# Antibody mutations at the surface of a glutaredoxin domain

The target was a glutaredoxin domain-containing protein from malvids.

Target sequence: MEKISKLLEDKPVVIFSMTSCCMSHTIKSLISGYGANPTVYELDEMSNGSEIERALVELGCNPTVPAVFIGQQLIGGANQLMSLQVRNQLGSVLRRAGAIWI

Starting antibody Fv, numbered sequentially along each chain: VH: QVKLQQSGAEFVKAGASVKLSCKTSGYISTDVDFHWVKQSPGQGLEWIGEIFLDDGEANYNQKFKGKATLTVDKSSSTAYMHLNSLTSEDSAVYYCTSVSKNYESWGQGTTVTVSS VL: DIELTQSPLSLPVSLGDQASISCTSSQSLLHSNGENYLHWYLQKPGQSPKLLIYTVSKRYSGVPDRFSGSGSGTDFTLKISRVEAADLGIYFCSQKLRGTRTFGGGTKLEIK

Backbone model:
Amino acid sequence: MEKISKLLEDKPVVIFSMTSCCMSHTIKSLISGYGANPTVYELDEMSNGSEIERALVELGCNPTVPAVFIGQQLIGGANQLMSLQVRNQLGSVLRRAGAIWI
Amino acid sequence: QVKLQQSGAEFVKAGASVKLSCKTSGYISTDVDFHWVKQSPGQGLEWIGEIFLDDGEANYNQKFKGKATLTVDKSSSTAYMHLNSLTSEDSAVYYCTSVSKNYESWGQGTTVTVSS
Amino acid sequence: DIELTQSPLSLPVSLGDQASISCTSSQSLLHSNGENYLHWYLQKPGQSPKLLIYTVSKRYSGVPDRFSGSGSGTDFTLKISRVEAADLGIYFCSQKLRGTRTFGGGTKLEIK
Repeated sequence: MEKISKLLEDKPVVIFSMTSCCMSHTIKSLISGYGANPTVYELDEMSNGSEIERALVELGCNPTVPAVFIGQQLIGGANQLMSLQVRNQLGSVLRRAGAIWI
Repeated sequence: QVKLQQSGAEFVKAGASVKLSCKTSGYISTDVDFHWVKQSPGQGLEWIGEIFLDDGEANYNQKFKGKATLTVDKSSSTAYMHLNSLTSEDSAVYYCTSVSKNYESWGQGTTVTVSS
Repeated sequence: DIELTQSPLSLPVSLGDQASISCTSSQSLLHSNGENYLHWYLQKPGQSPKLLIYTVSKRYSGVPDRFSGSGSGTDFTLKISRVEAADLGIYFCSQKLRGTRTFGGGTKLEIK
């Protein structure tokens, strides 16, 4: 948990991913389409990636990636983010977090 | 595009209160934030606060805490601002704005004139 | 709160002139994501403010390319390459880096 918190510090949007994850690309594109600039951590390219994966599992992430944080709050994976989009709530969540200029 | 229609001009005595409204027309989703901005004669713009249509949560500029209260009516997509204990320094044009995804709209402004 | 100071307060021009307006912030507007959250608005006579430029240099929908913005950190500039009658009014810079939104004092662009 402390490792995750440091990676989230001063970052309005954080996506934990793997380089092989196609869904992470879709999620990044969706968020970027609102004008946000998400920070993406590719865990398979990080020396402590396994430690971070274990922390995400402890937070209840299943599948472990993609895992999306907005305003330092866990949104969840692709399903949870898409649910916000379908309910027309993703824009407001991003604005409240200071993730977009508007 | 969302259009915003604000309530009419207010001419009131010092010490009174007013409630300003900002009604949307056209399509609107719950992914909308309303902002209120004060423009005093010969002065710049001051942000009063914001309110989220989906849950009615509001954030205020500290300067306007106690002066302004923001509310929304979700069913009519209307934002309200209540200004209390009016003084001549509250005489201004008050704008509402709406923000969603990539769009920002401004209402036409409501002039409030406070007489002593 | 982040204070924005504009100069000049009044900018008389002839139509077709180039105009330049400055905005200085009391704190850096550079977000940790690498973007500066500085915006420009125009309030034409008798109208409400309208967004022109967001995040320093990006033109809002429908804004002609004679408007350009530049700067970083604390110092920002709006330029109008060929002033038209439709460009007259009051220009405000604005920021919303962390929740509290603030505006510059305004620059009136007017005919000589």

All structures were predicted, and every binding outcome was computed from them rather than measured.

## CDR-H1, CDR-L1 and the light framework

The first mutant was heavy T30D + light Y54K. Heavy T30 had grazed target R87 and N88, while light Y54, a framework residue, lay against target W101. Binding was expected to decrease sharply relative to the starting design, and no reliable complex emerged. Losing an aromatic partner for W101 may have been costly, but the two effects could not be separated.

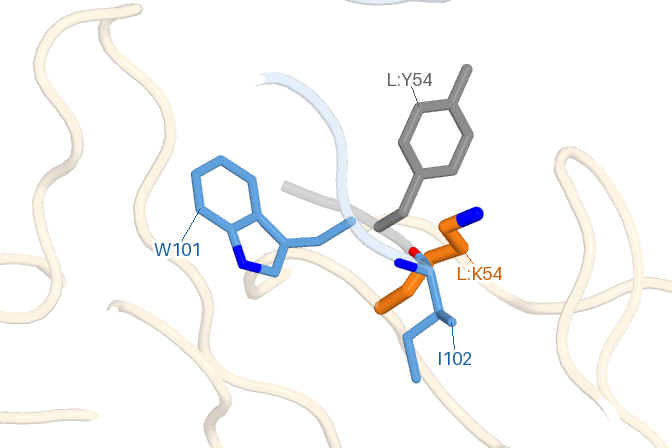
Light Y54K is shown with target W101 and I102, with the old side chain gray, the new one orange and target residues blue. These views use one predicted model apiece and draw its polar contacts as dashes; some don't hold up in repeat predictions, and the text doesn't count them.

Light N33H altered a CDR-L1 residue that rested on target N37 and hydrogen-bonded to it through its backbone. Predicted binding was about as strong as in the parent sequence, the best design so far, which was retained. Histidine kept both interactions and also reached target P12, to no evident benefit.

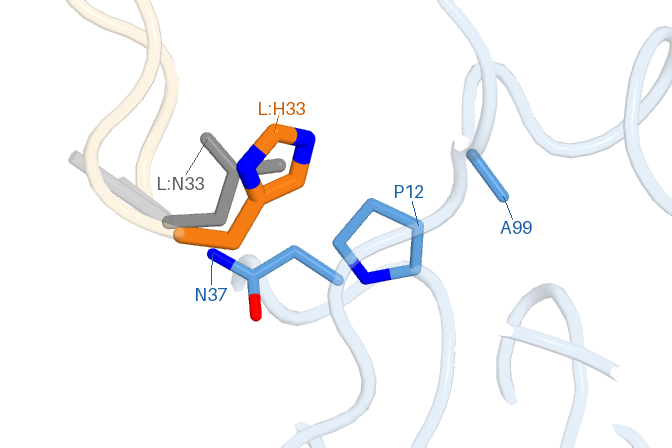
Light N33H is shown with target P12, N37 and A99.

Heavy D31Y replaced a CDR-H1 aspartate that packed against target N88 and G91, hydrogen-bonded to the backbones of N88 and S92, and formed a salt bridge with R95. The mutation greatly loosened predicted binding, leaving no dependable pose. A bulky, neutral ring probably could not substitute for a compact carboxylate against this helix.

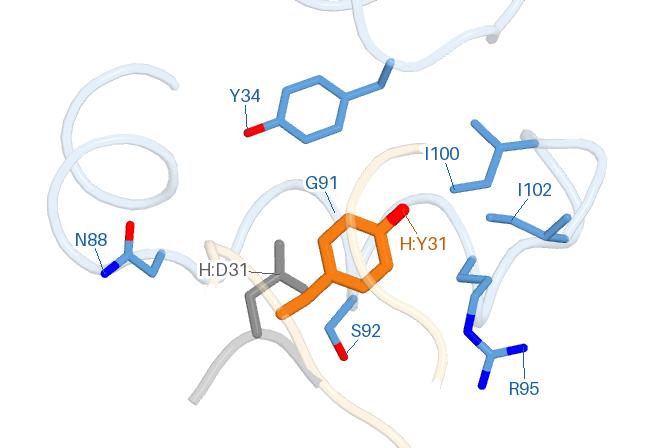
Heavy D31Y is shown with target residues including N88, G91, S92 and R95.

## The heavy loops and neighboring light-chain sites

In heavy D55L + light T55P, the CDR-H2 aspartate had formed a salt bridge with target R96, and the CDR-L2 threonine had touched target W101. Binding was expected to decrease relative to the parent sequence. Leucine packed on target S92 and R96, and proline still met W101, but heavy D54 lost its own bridge to R96 and light L51 left W101. Either weakened charge pairing or the constraint of proline could have been responsible.

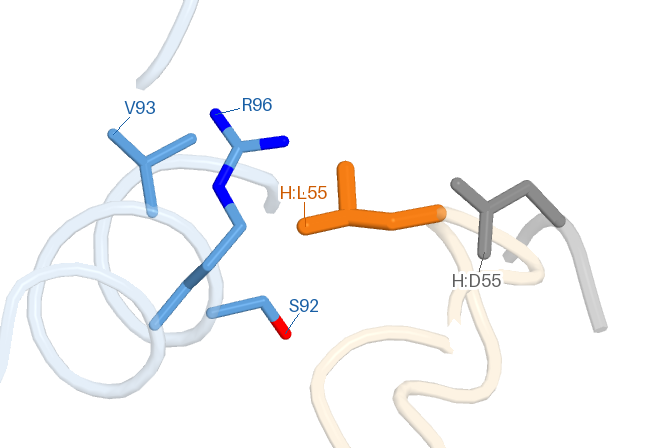
Heavy D55L is shown with target S92, V93 and R96.

Heavy D55N changed the same R96-binding aspartate alone. The modelled association was about as strong as before, and the mutation was not kept. Asparagine only brushed target R96, while heavy E104 gained contact with target I102. This salt bridge appeared dispensable, perhaps because heavy D54 and E57 still paired with the arginine.

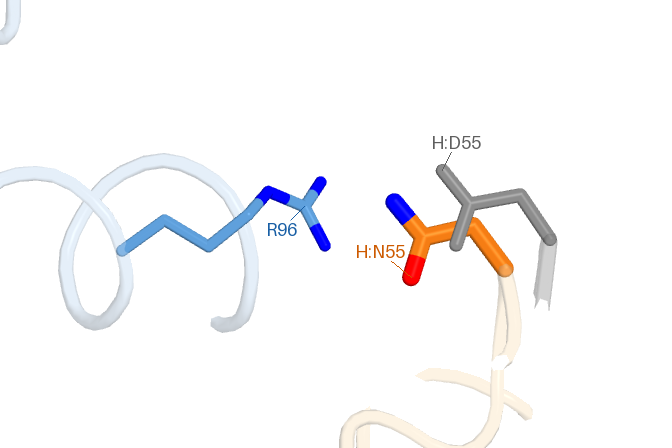
Heavy D55N is shown with target R96.

Heavy Y103E + light E35S involved peripheral residues in CDR-H3 and CDR-L1, which had skimmed target I102 and N37, respectively. The pair preserved predicted binding without displacing the parent sequence. Glutamate remained marginal, serine made no lasting contact, and heavy V99 stopped packing on target R95. Neither original side chain seemed to contribute much.

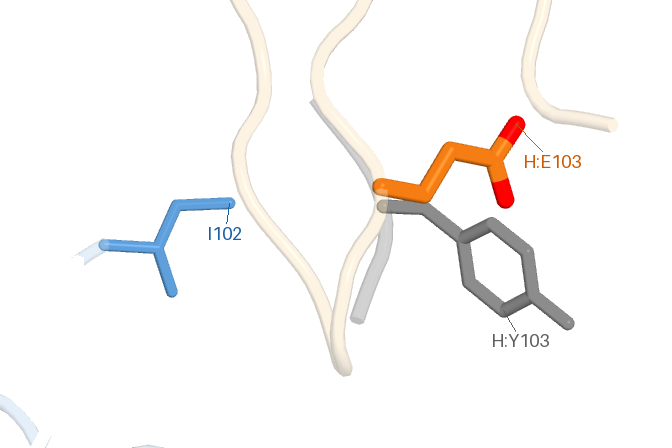
Heavy Y103E is shown with target I102.

Heavy D31H + heavy F52Y changed the aspartate paired with target R95 and a CDR-H2 ring lying against target R96. Binding was expected to fall steeply, and the complex could not be modelled with confidence. By analogy with heavy D31Y, loss of the aspartate was the likelier cause, although this mutant did not isolate it.

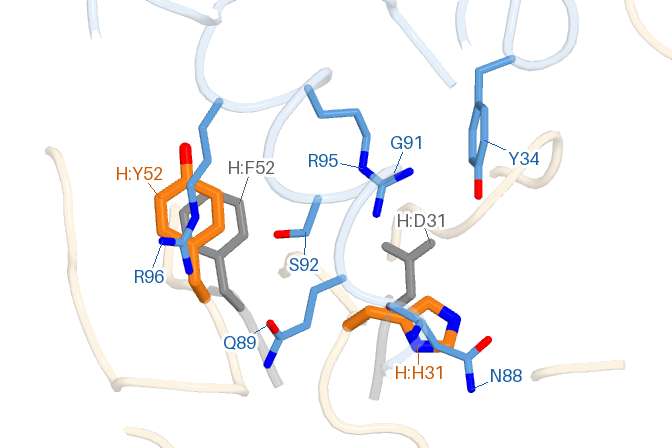
Heavy D31H + heavy F52Y is shown with target residues including N88, S92, R95 and R96.

Heavy V99T + light T55S altered a CDR-H3 valine packed against target R95 and I102, along with the threonine beside target W101. Predicted binding was far weaker than in the parent sequence, with no credible pose. Each mutation removed a methyl group, one replacing it with a hydroxyl, so reduced nonpolar packing at either site was a possible explanation.

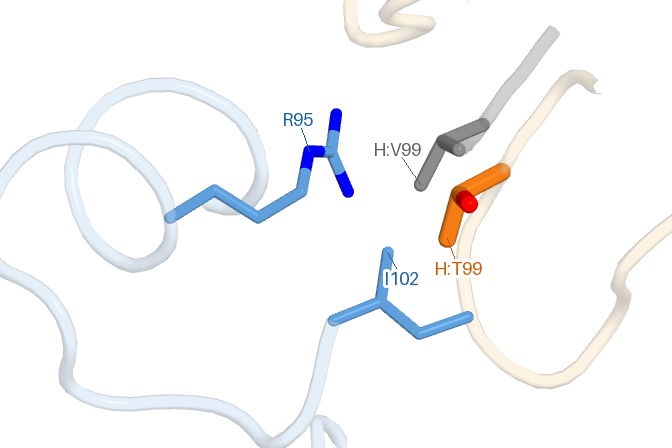
Heavy V99T is shown with target R95 and I102.

In heavy F52Y + light S32T, the phenylalanine had contacted target R96, while the CDR-L1 serine had touched target D10 and hydrogen-bonded to its backbone. The pair left predicted binding roughly unchanged and was not adopted. Both replacements kept these contacts, presumably because the ring and the hydroxyl survived. Tolerance of heavy F52Y here further implicated heavy D31H in the earlier loss.

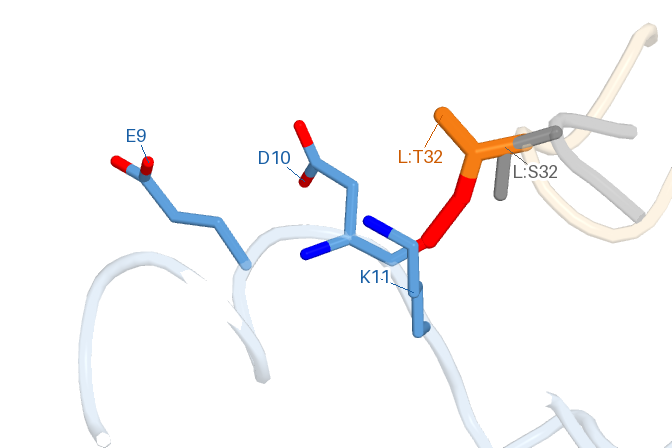
Light S32T is shown with target E9, D10 and K11.

## Contacts around target N37, R95 and W101

Light N33D changed the asparagine whose backbone had bonded to target N37. Binding was expected to increase, and this mutant became the parent sequence. Aspartate still packed on N37 but now hydrogen-bonded through its side chain. A carboxylate may have suited the target's amide better than asparagine or histidine had.

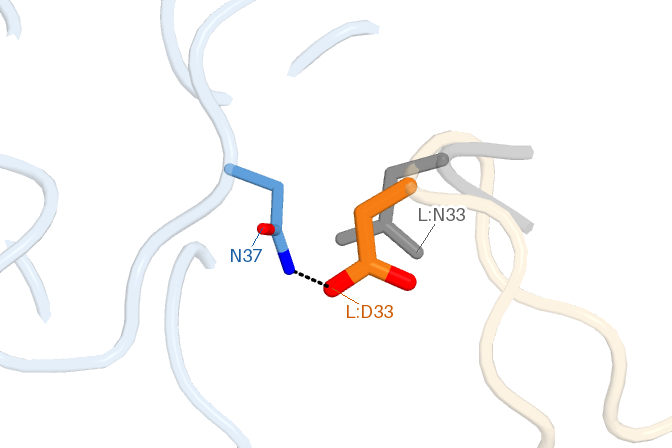
Light N33D is shown with target N37.

Light Y54R + light T55S replaced adjacent residues that both packed against target W101. Predicted binding was weaker than in the new parent sequence. Arginine only grazed target G35, and serine had no stable partner. New hydrogen bonds from heavy D31 and light H39 to the target backbone apparently did not compensate for the lost tryptophan packing.

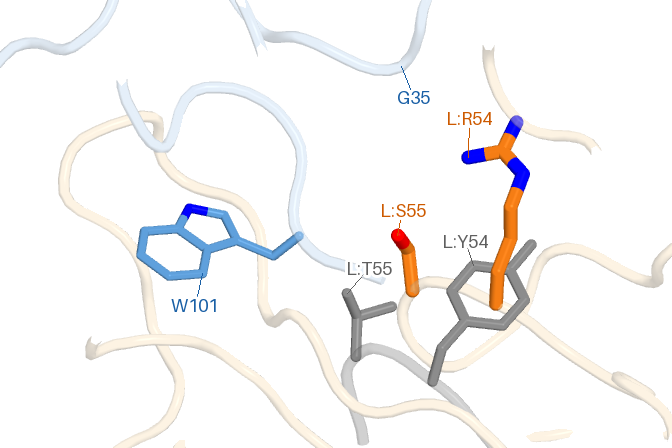
Light Y54R + light T55S is shown with target G35 and W101.

Heavy D31L removed the carboxylate that engaged target R95 and the S92 backbone, beside N88 and G91. The mutation loosened predicted binding. Leucine found no steady contact, the pose shifted, and light H31 lost its interactions with target P12 and G98. Together with the tyrosine and histidine mutants, this suggested that the aspartate's polar bonds helped position the whole antibody.

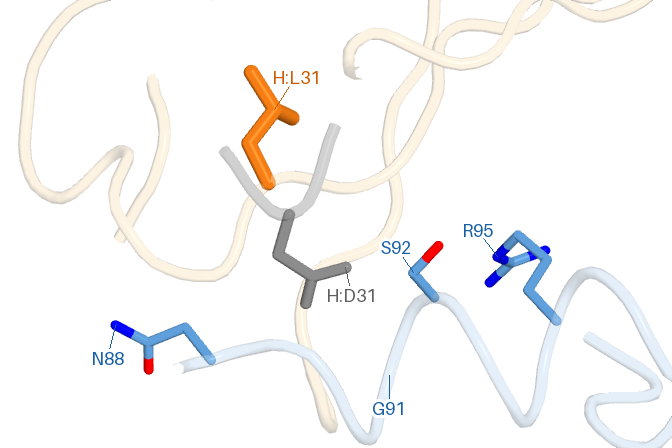
Heavy D31L is shown with target N88, G91, S92 and R95.

Light Y54D changed the tyrosine against target W101 on its own. Binding was expected to decrease greatly. Aspartate still touched W101, and light L51 and Y60 reached target I102, but hydrogen bonds to target N37 and G98 disappeared. Like the lysine and arginine mutants, this one suggested that a charged group was a poor substitute for a broad aromatic face.

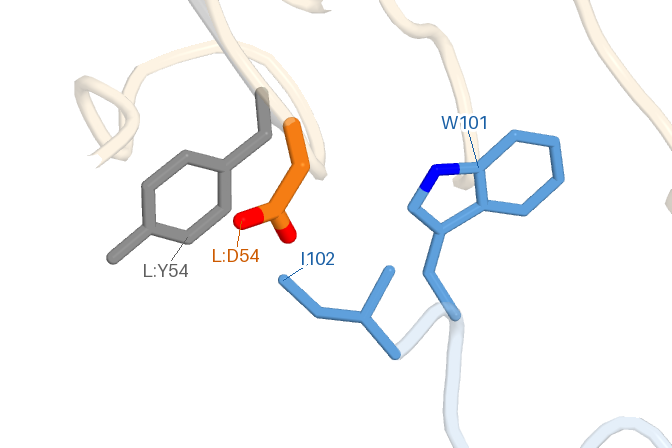
Light Y54D is shown with target W101 and I102.

In light Y37F + light R101Q, the CDR-L1 tyrosine had packed on target I100 and W101, whereas the CDR-L3 arginine had no consistent contact. Predicted binding was stronger, and both mutations entered the parent sequence. Phenylalanine lay against target G98, glutamine reached W101, and heavy D33 and V99 gained hydrogen bonds to target S92 and R95, respectively. Light D33 lost its hydrogen bond to target N37, which was evidently not essential. Less polar surroundings for the target's tail may have helped, but neither mutation could be credited alone.

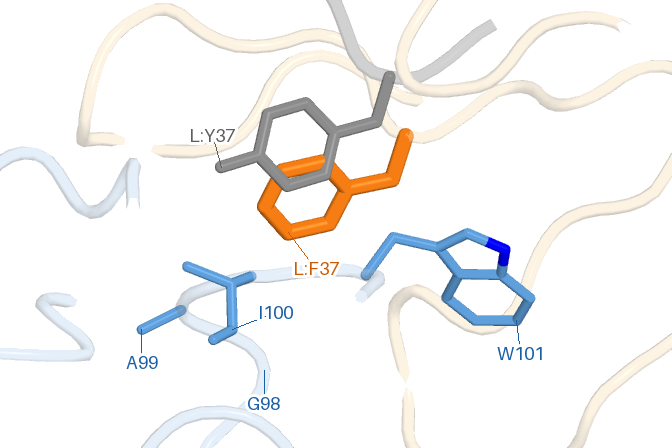
Light Y37F is shown with target G98, A99, I100 and W101.

## CDR-H2 and the target helix

Heavy E57D shortened a side chain that formed a salt bridge with target R96. Predicted binding was preserved, and the parent sequence stayed in place. Aspartate scarcely reached R96, again suggesting that this arginine could spare one acidic partner.

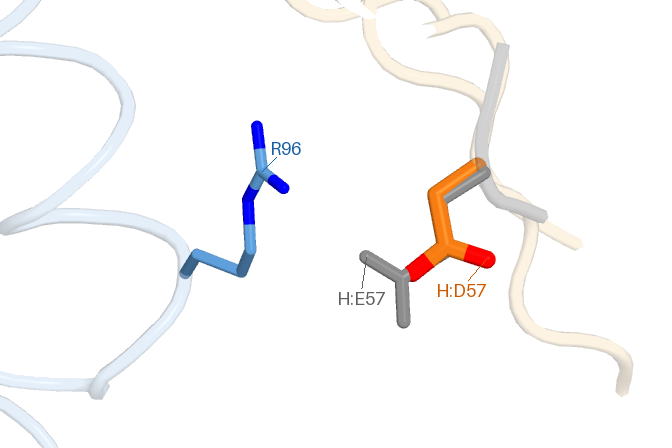
Heavy E57D is shown with target R96.

Heavy D54I replaced another aspartate bridged to target R96. Binding was expected to increase, and the mutation was carried forward. Isoleucine packed against target Q89 and S92, and heavy S29 gained a hydrogen bond to target N88. With heavy D55 and E57 still serving R96, packing against the helix was probably worth more than another charge.

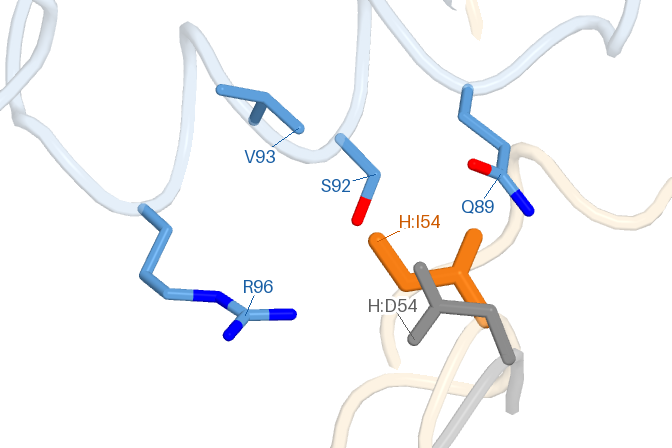
Heavy D54I is shown with target Q89, S92, V93 and R96.

## The interface as a whole

The best design combined heavy D54I with light N33D + Y37F + R101Q. Its interface was confidently modelled, and its predicted binding was far stronger than that of the starting design.

Final sequence: VH: QVKLQQSGAEFVKAGASVKLSCKTSGYISTDVDFHWVKQSPGQGLEWIGEIFLIDGEANYNQKFKGKATLTVDKSSSTAYMHLNSLTSEDSAVYYCTSVSKNYESWGQGTTVTVSS VL: DIELTQSPLSLPVSLGDQASISCTSSQSLLHSDGENFLHWYLQKPGQSPKLLIYTVSKRYSGVPDRFSGSGSGTDFTLKISRVEAADLGIYFCSQKLRGTQTFGGGTKLEIK

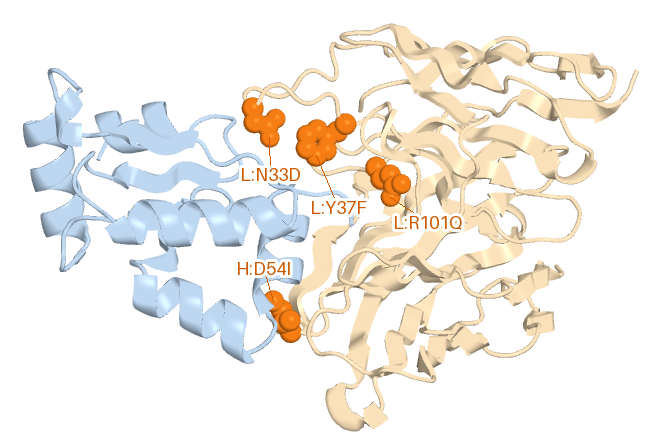
The final complex is shown with the target pale blue, the binder pale orange and the side chains that differ from the start as orange spheres.

The predictions favored a binder that engaged both the target helix from N88 to R96 and the tail at W101 and I102. At the helix, they favored aspartate at heavy 31, supported by heavy D33, to pair with target R95. They also favored an aromatic ring at heavy 52 and some acidic partners for target R96, with nonpolar isoleucine at heavy 54 against target Q89 and S92.

At the tail, the preferred arrangement had tyrosine at light 54, with light F37 and Q101 supported only as a pair. At the edge, aspartate was preferred at light 33, beside target N37. The predictions argued most clearly against bulky or nonpolar replacements at heavy 31 and charged residues at light 54. Changes to heavy V99 and light T55 also warranted caution, although these were examined only in combinations.